Nanobody design against retinaldehyde-binding protein 1, one replacement at a time and several at once

The target is retinaldehyde-binding protein 1 from Orchesella cincta, shown here in a sequence that may be only one domain of it.

Target sequence: MQERDGIAEIRSLLNAFPTEPIDVIGQLKKYGVVGMLKARDKLGRRILFLNAEKWDPDEISSEQMTIMGLYLLERGLRDDDMMTNGIVFIHSCSGMGLKHAKLYTLHKTLRIINICWYSYPLKVKGIYYVNVPIYLVYLYKLVKPFLTSKFKERLKLSTKDNTFETLHENLSPDLLPKCVGGILEDEEAFDWEFLETKL

Starting nanobody, the first working design: QVKLEESGGGLVQAGRSLRLSCAASEHTSRFYVVGWFRQAPGKERESVAVIFGEGGSISYADSVKGRFTISRDNAKKTLYLQMNSLKPEDTAVYYCAALSYSESADISWGQGTQVTVSS

Predicted complex (target, then binder):
Amino acid sequence: MQERDGIAEIRSLLNAFPTEPIDVIGQLKKYGVVGMLKARDKLGRRILFLNAEKWDPDEISSEQMTIMGLYLLERGLRDDDMMTNGIVFIHSCSGMGLKHAKLYTLHKTLRIINICWYSYPLKVKGIYYVNVPIYLVYLYKLVKPFLTSKFKERLKLSTKDNTFETLHENLSPDLLPKCVGGILEDEEAFDWEFLETKL
Amino acid sequence: QVKLEESGGGLVQAGRSLRLSCAASEHTSRFYVVGWFRQAPGKERESVAVIFGEGGSISYADSVKGRFTISRDNAKKTLYLQMNSLKPEDTAVYYCAALSYSESADISWGQGTQVTVSS
Repeated sequence: MQERDGIAEIRSLLNAFPTEPIDVIGQLKKYGVVGMLKARDKLGRRILFLNAEKWDPDEISSEQMTIMGLYLLERGLRDDDMMTNGIVFIHSCSGMGLKHAKLYTLHKTLRIINICWYSYPLKVKGIYYVNVPIYLVYLYKLVKPFLTSKFKERLKLSTKDNTFETLHENLSPDLLPKCVGGILEDEEAFDWEFLETKL
Repeated sequence: QVKLEESGGGLVQAGRSLRLSCAASEHTSRFYVVGWFRQAPGKERESVAVIFGEGGSISYADSVKGRFTISRDNAKKTLYLQMNSLKPEDTAVYYCAALSYSESADISWGQGTQVTVSS
């Protein structure tokens, strides 16, 4: 009963860039904008982390961000632990401005939800947005009618600057990067070996 | 702007069936997302059944799974909601809504059709 349109769309997007000598792993490591954390949540789930402060839309297009994120999800399909336990997503919104706002359209947002929530076989067990700007609050209001109750229960939006209480109830600051109130430098927080581990 | 018009609502006894129709001004394949929503008195509007994209990932609210079926007929520009085994809790105003691929940030909503399920 699994719907697969989002998966076919993912594969089509990846195929649109199959012969490009783009080093997706190199781009992930170079920019450090999205990756897997070494840390796990209290239930042992892997954590996909997006740091928008490191996302310059003039250097990293919306399409490049999509490809990098999809690569991580595709690797997750071959990870038994992630397939069994699901994943947690953290989106740190610090530093987002008008250039980013143009990329968070209603169409793109619903497309990502369709792919990641409705179509992909990985279970998303927690979704944390922190330092959320007001325009993403308005976008949420537009999207909300299309969301299931379970999605809404798992989504936590924190709009007050540098307030991480909800996030820290589930993930220790000792295991998190500084941008979300943790103590780790990115080199300590991110699991770049995830990209190279045989699965 | 896409125009949407619901029909097929009414008063129905619990356990019976009803079929809602939503006529659209464009082929439903032109919509990135299209679906049925409902709002009971004093409650927020909620999704009932939604089709995403041309290939049609379909999502149902847990409360209607197995009882309701969404479908579309692109040639007739019509979206349907078949509602079986109706319960009093299904009483609400039912809306269709769509977001086209080529559009602004706005979602198009129909005017709504009342469904009342009596005990």

Everything said here about structure or binding comes out of a computer model; none of it has been measured in a laboratory.

The first candidate carries p.Phe52Ile/p.Gly55Arg/p.Glu103Lys, counting straight along the chain. In the binder's CDR2, Phe52 lies against target Leu110, Asn114 and Tyr118, and the backbone of Gly55 hydrogen-bonds to target Asp5. Glu103, in CDR3, only grazes target His107. Predicted affinity is lower, so the working design stays as it is. The model gives no reliable placement for the new side chains, so the contacts can't explain the drop. One possible factor is that isoleucine, though still greasy, lacks the flat aromatic ring of Phe52, but the three replacements can't be told apart.

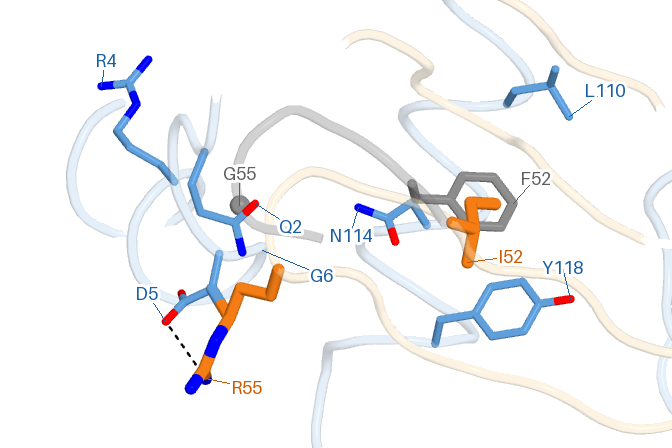
Close-up of p.Phe52Ile and p.Gly55Arg, with the old side chains in gray, the new ones in orange, and target residues including Asp5, Leu110, Asn114 and Tyr118 in blue. These views use one predicted model apiece and draw its polar contacts as dashes; some don't hold up in repeat predictions, and the text doesn't count them.

The next candidate, again built on the starting design, is p.Tyr32Thr/p.Ser59Arg/p.Tyr101His. Tyr32, in CDR1, rests on target Leu110 and Arg111, and its side chain hydrogen-bonds to the backbone of Arg111. Ser59, in CDR2, sits against target Tyr118, while Tyr101, in CDR3, makes slight contact with target His107. This candidate is more likely to bind, by the model, and it becomes the working design. Thr32 now touches and hydrogen-bonds to His107 instead, Arg59 keeps its place against Tyr118, and His101 still just brushes His107. Ser57 of the binder loses a hydrogen bond to target Ser119. Arginine's longer side chain may offer Tyr118 more surface than serine did, but the trio came together and none can claim the gain here.

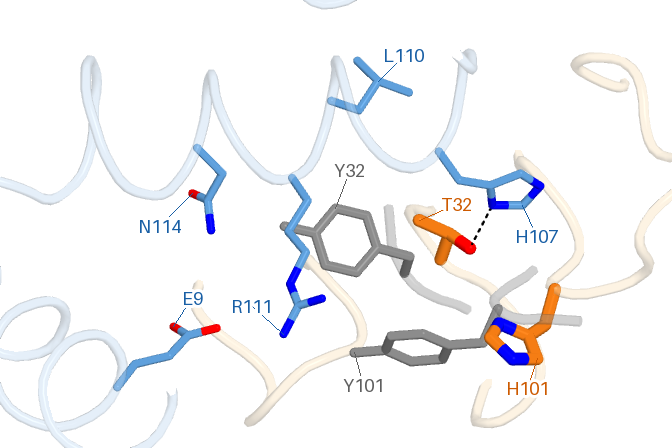
Close-up of p.Tyr32Thr and p.Tyr101His, with target residues including His107, Leu110 and Arg111.

Now a single replacement on the new working design, p.Leu99Gly. Leu99 is a CDR3 residue whose greasy side chain nestles against target Leu106 and His107. Computed binding goes down sharply, and the replacement is dropped. No trustworthy position emerges for Gly99. The likely reason is simple: glycine has no side chain with which to cover Leu106.

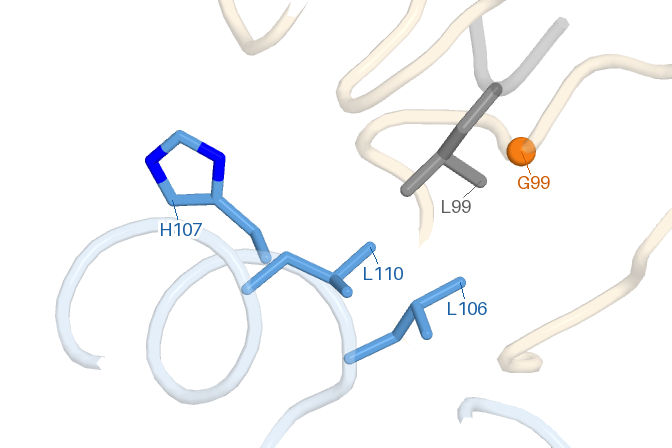
Close-up of p.Leu99Gly, with target residues Leu106, His107 and Leu110.

Another single replacement follows, p.Glu54Gln, in CDR2. Glu54 forms a salt bridge with target Arg111, but it also lies near target Glu9, which carries the same negative charge. Predicted affinity is about unchanged, and the working design keeps Glu54. Gln54 holds no steady contact with the target. Elsewhere, Ser47 gains a backbone-to-backbone hydrogen bond with target Pro145, and Arg59 gains one to Ser119. Perhaps losing the attraction to Arg111 is offset by losing the repulsion from Glu9.

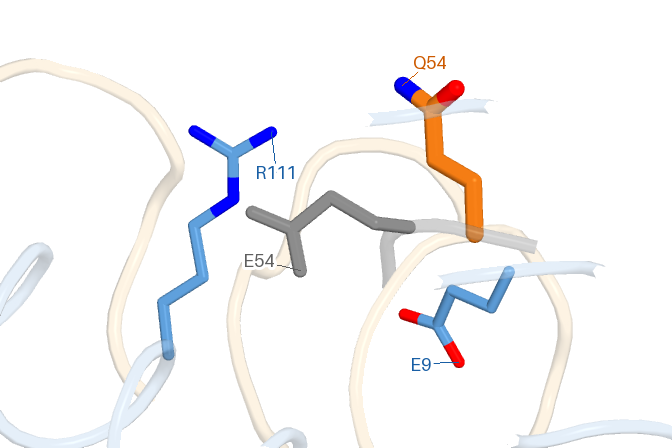
Close-up of p.Glu54Gln, with target residues Glu9 and Arg111.

Three positions change in p.Val33Ala/p.Arg59Ser/p.Leu99Glu. Val33, in CDR1, lies on target Phe146; Arg59 covers Tyr118; Leu99 covers Leu106 and His107. The calculation strongly disfavors this candidate, and the working design stands. The new contacts can't be read with any confidence. A charged glutamate is a poor match for greasy Leu106, which may account for part of the loss, although the alanine and serine could contribute too.

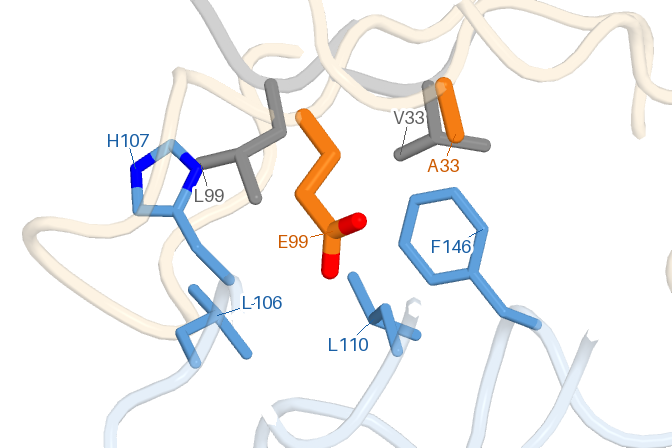
Close-up of p.Leu99Glu and p.Val33Ala, laid onto the earlier design's pose, with target residues Leu106, His107, Leu110 and Phe146.

The next candidate is p.Arg59Leu/p.Leu99Phe/p.Ile107Val. Arg59 and Leu99 have the contacts just described, and Ile107, in CDR3, sits against target Phe146. By the model, this one is far less likely to bind, and nothing is carried forward. Its interface isn't resolved well enough to say where the new side chains go. All three of them are greasy, so greasiness alone doesn't appear to be enough; the lost positive charge at position 59 may matter, but the bundle hides each share.

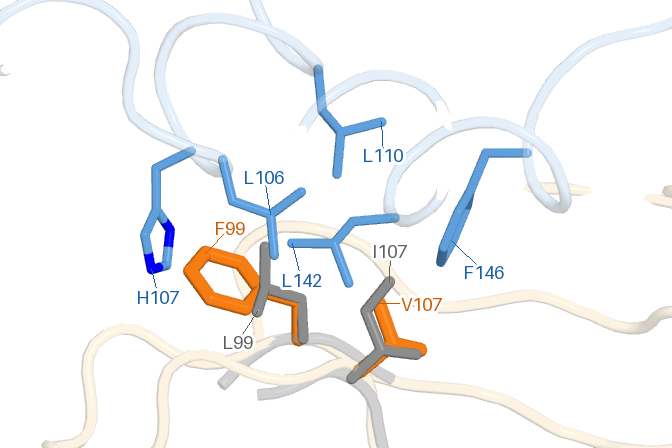
Close-up of p.Leu99Phe and p.Ile107Val, laid onto the earlier design's pose, with target residues including Leu106, His107, Leu142 and Phe146.

With p.Thr32Asn/p.Glu54Asn/p.Arg59Phe, the candidate alters Thr32, which touches and hydrogen-bonds to His107; Glu54, with its salt bridge to Arg111 and its like-charged neighbor Glu9; and Arg59, which lies on Tyr118. The calculation disfavors the combination, so the working design is unchanged. Again the contacts are too uncertain to explain why. Neutralizing Glu54 by itself made little difference earlier, so the loss may owe more to the other two positions, or to asparagine being shorter than glutamine.

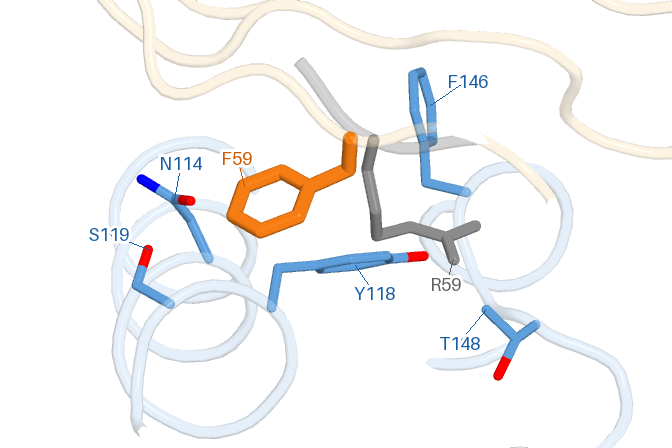
Close-up of p.Arg59Phe, with target residues including Asn114, Tyr118, Ser119 and Phe146.

CDR3 alone is altered in p.Leu99Gln/p.His101Tyr/p.Ile107Trp. Leu99 contacts Leu106 and His107, His101 grazes His107, and Ile107 meets Phe146. Predicted affinity is much lower, and the working design is kept. The model offers no dependable view of the replacements. Polar glutamine probably suits the greasy surface of Leu106 less well than leucine, while bulky tryptophan may not fit where isoleucine did; the two effects can't be separated.

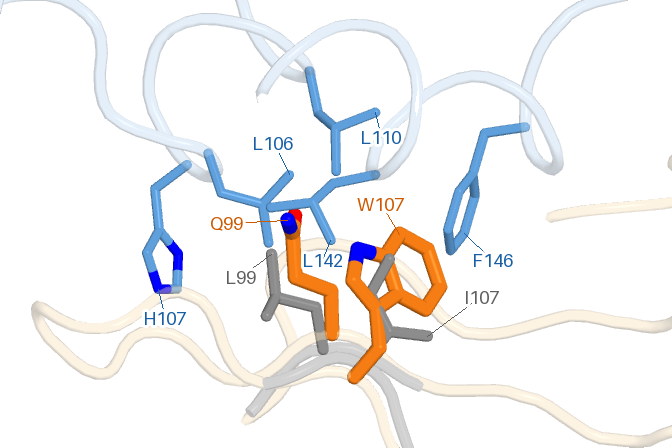
Close-up of p.Leu99Gln and p.Ile107Trp, laid onto the earlier design's pose, with target residues including Leu106, His107, Leu142 and Phe146.

The candidate p.Glu54Asp/p.Arg59Lys/p.Leu99Pro keeps the charge at two positions, Glu54 facing Arg111 and Arg59 on Tyr118, and changes the shape at Leu99, which rests on Leu106 and His107. Computed binding goes down by a large margin, and the working design remains. No firm contacts can be assigned. Since the charges are preserved, the exchange of flexible leucine for rigid proline is a reasonable suspect, though not a proven one.

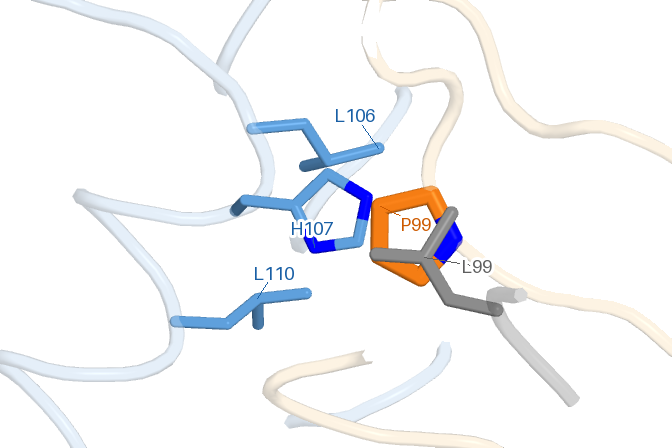
Close-up of p.Leu99Pro, with target residues Leu106, His107 and Leu110.

Position 59 is changed by itself in p.Arg59Ser, which restores the starting residue there. Arg59 lies against Tyr118. This candidate is less likely to bind, by the model, so Arg59 stays. Ser59 still touches Tyr118, so the list of contacts doesn't explain the loss. Serine is shorter and uncharged, and may simply cover less of the target.

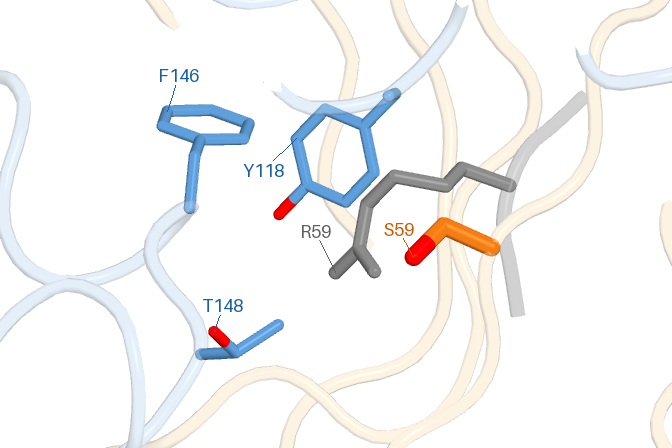
Close-up of p.Arg59Ser, with target residues Tyr118, Phe146 and Thr148.

Next comes p.Phe52Asn/p.Arg59Tyr/p.Ser100Ala. In the working design Phe52 leans on Asn114, Arg59 on Tyr118, and Ser100, in CDR3, comes only lightly against His107. The calculation disfavors the candidate heavily, and it is set aside. Its contacts are not reliably modelled. Swapping aromatic phenylalanine for small, polar asparagine probably gives up greasy contact, but the other two changes may share the blame.

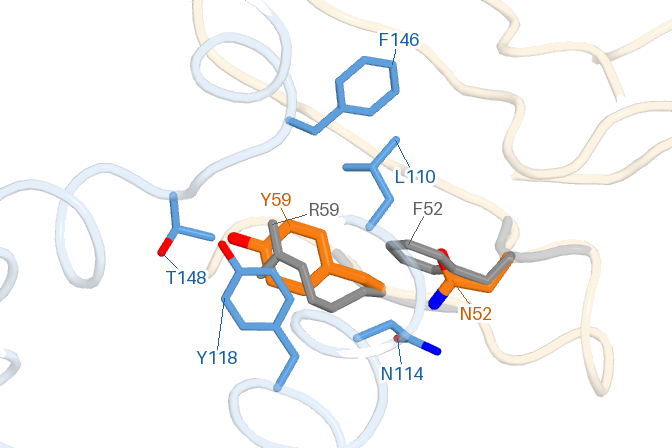
Close-up of p.Arg59Tyr and p.Phe52Asn, laid onto the earlier design's pose, with target residues including Leu110, Asn114, Tyr118 and Phe146.

In p.Thr32Tyr/p.Ser104Gly/p.Ala105Ser, position 32 returns to its starting residue. Thr32 touches and hydrogen-bonds to His107; Ser104 and Ala105, both in CDR3, have no steady contact with the target. Predicted affinity is higher, and all three replacements enter the working design. Tyr32 sits on His107, and its side chain hydrogen-bonds to that residue's backbone. Gly104 lightly meets His107, Ser105 lightly meets Leu106 and His107, and Ser47 gains its backbone-to-backbone hydrogen bond with Pro145. Tyrosine's larger aromatic side chain may help against His107, but the credit is shared among three.

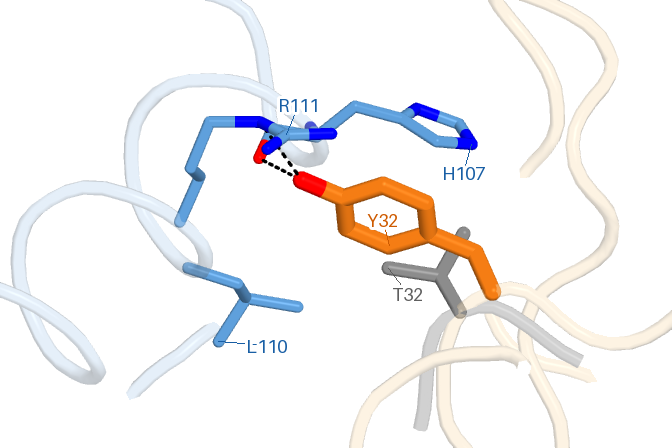
Close-up of p.Thr32Tyr, with target residues His107, Leu110 and Arg111.

On this new working design, p.Leu99Phe is tried alone. Leu99 still rests on Leu106 and His107. Computed binding goes down steeply, and Leu99 is retained. Phe99 actually reaches more of the target, adding Leu110, and Phe52 gains Tyr118. Yet three hydrogen bonds to His107 disappear: the one from the side chain of Tyr32 and those from the backbones of Ser100 and Ser102. The bulkier ring may be what disturbs them.

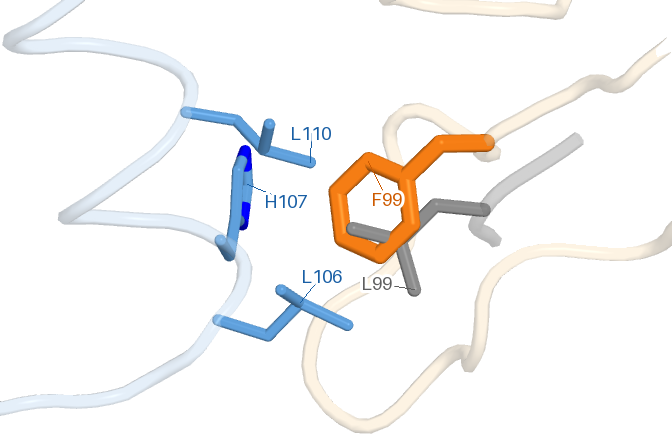
Close-up of p.Leu99Phe, with target residues Leu106, His107 and Leu110.

Another single replacement, p.Gly55Asp, falls in CDR2, where Gly55 has no steady contact in the working design. The calculation favors it, and Asp55 is carried forward. Asp55 hydrogen-bonds to target Asn114, despite lying near the like-charged Glu9, and Arg59 gains hydrogen bonds to Asn114 and Ser119. A polar, acidic side chain can bond with asparagine where glycine has no side chain to offer, which plausibly outweighs the repulsion.

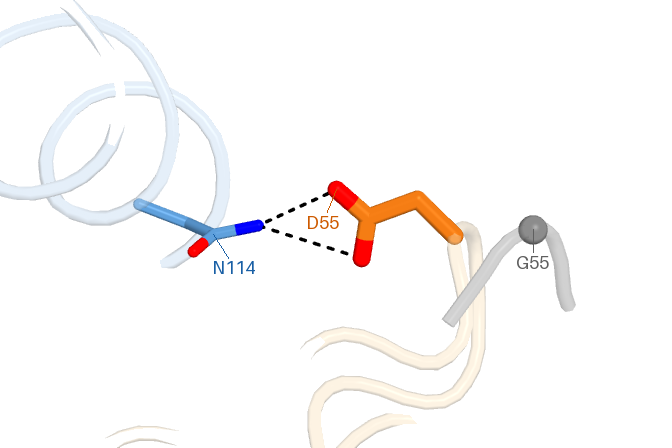
Close-up of p.Gly55Asp, with target residue Asn114.

The candidate p.Asp55Thr/p.Arg59Lys/p.Glu103Asp tests close relatives of three residues. Asp55 bonds to Asn114 near Glu9; Arg59 bonds to Asn114 and Ser119 and covers Tyr118; Glu103 lies on His107. Predicted affinity is lower, and the working design holds. Thr55 only skims Asn114, Lys59 keeps Tyr118 but neither hydrogen bond, and Asp103 has no steady contact. Glu54 gains a hydrogen bond to His107, while Tyr32, Ser100 and Ser102 lose theirs. Similar polarity or charge evidently doesn't guarantee the same contacts, though which change matters most is unclear.

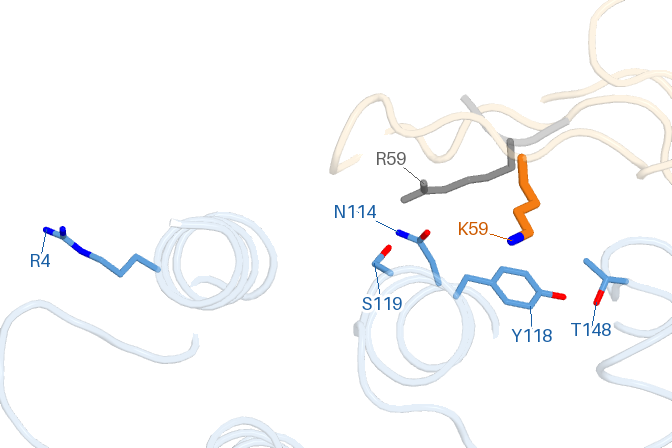
Close-up of p.Arg59Lys, with target residues including Asn114, Tyr118, Ser119 and Thr148.

The best design overall is therefore the one that gained Asp55. Compared with the start it carries p.Gly55Asp/p.Ser59Arg/p.Tyr101His/p.Ser104Gly/p.Ala105Ser, and its predicted affinity is far higher.

Best design: QVKLEESGGGLVQAGRSLRLSCAASEHTSRFYVVGWFRQAPGKERESVAVIFGEDGSIRYADSVKGRFTISRDNAKKTLYLQMNSLKPEDTAVYYCAALSHSEGSDISWGQGTQVTVSS

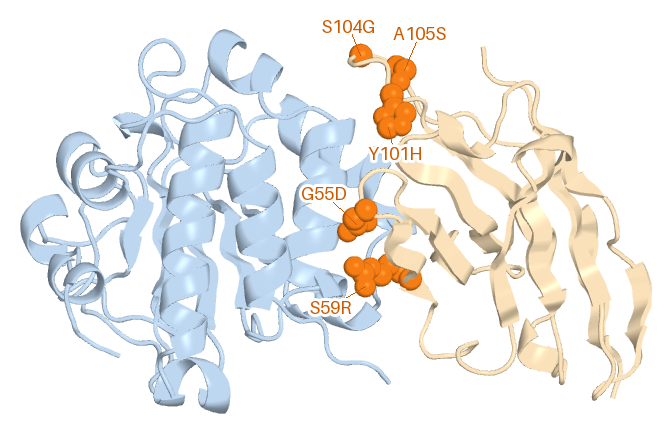
The whole complex, with the target in pale blue, the binder in pale orange, and the side chains that differ from the start as orange spheres.

What does this target want from a binder? The predictions favor a greasy CDR3 contact first. Leu99 fits Leu106 and His107, and both glycine and the larger phenylalanine, each tried alone, cost a great deal. Glutamate, glutamine and proline also fared badly there, though always in company. Val33 and Ile107 supply greasy contact to Phe146, and Phe52 supplies an aromatic one to Leu110 and Asn114; their replacements all lost, but only within bundles.

Around Asn114, Tyr118 and Ser119, the predictions favor a long, positively charged arginine at 59 and an acidic aspartate at 55. Serine at 59 did worse alone, and leucine, phenylalanine, tyrosine and lysine did worse in combination. Near Arg111, Glu54 makes a salt bridge, yet glutamine served about equally well. Tyrosine at 32 suits His107 in the best design, but threonine also appeared in a winning combination, so that preference is tentative. Framework residues Phe37 and Trp109 lie on Pro145, and Glu44 pairs with Lys144; none of these was tested.

What the predictions advise against is trimming, enlarging or polarizing Leu99, shortening Arg59, and assuming that more contacts, or a similar charge, will mean stronger binding.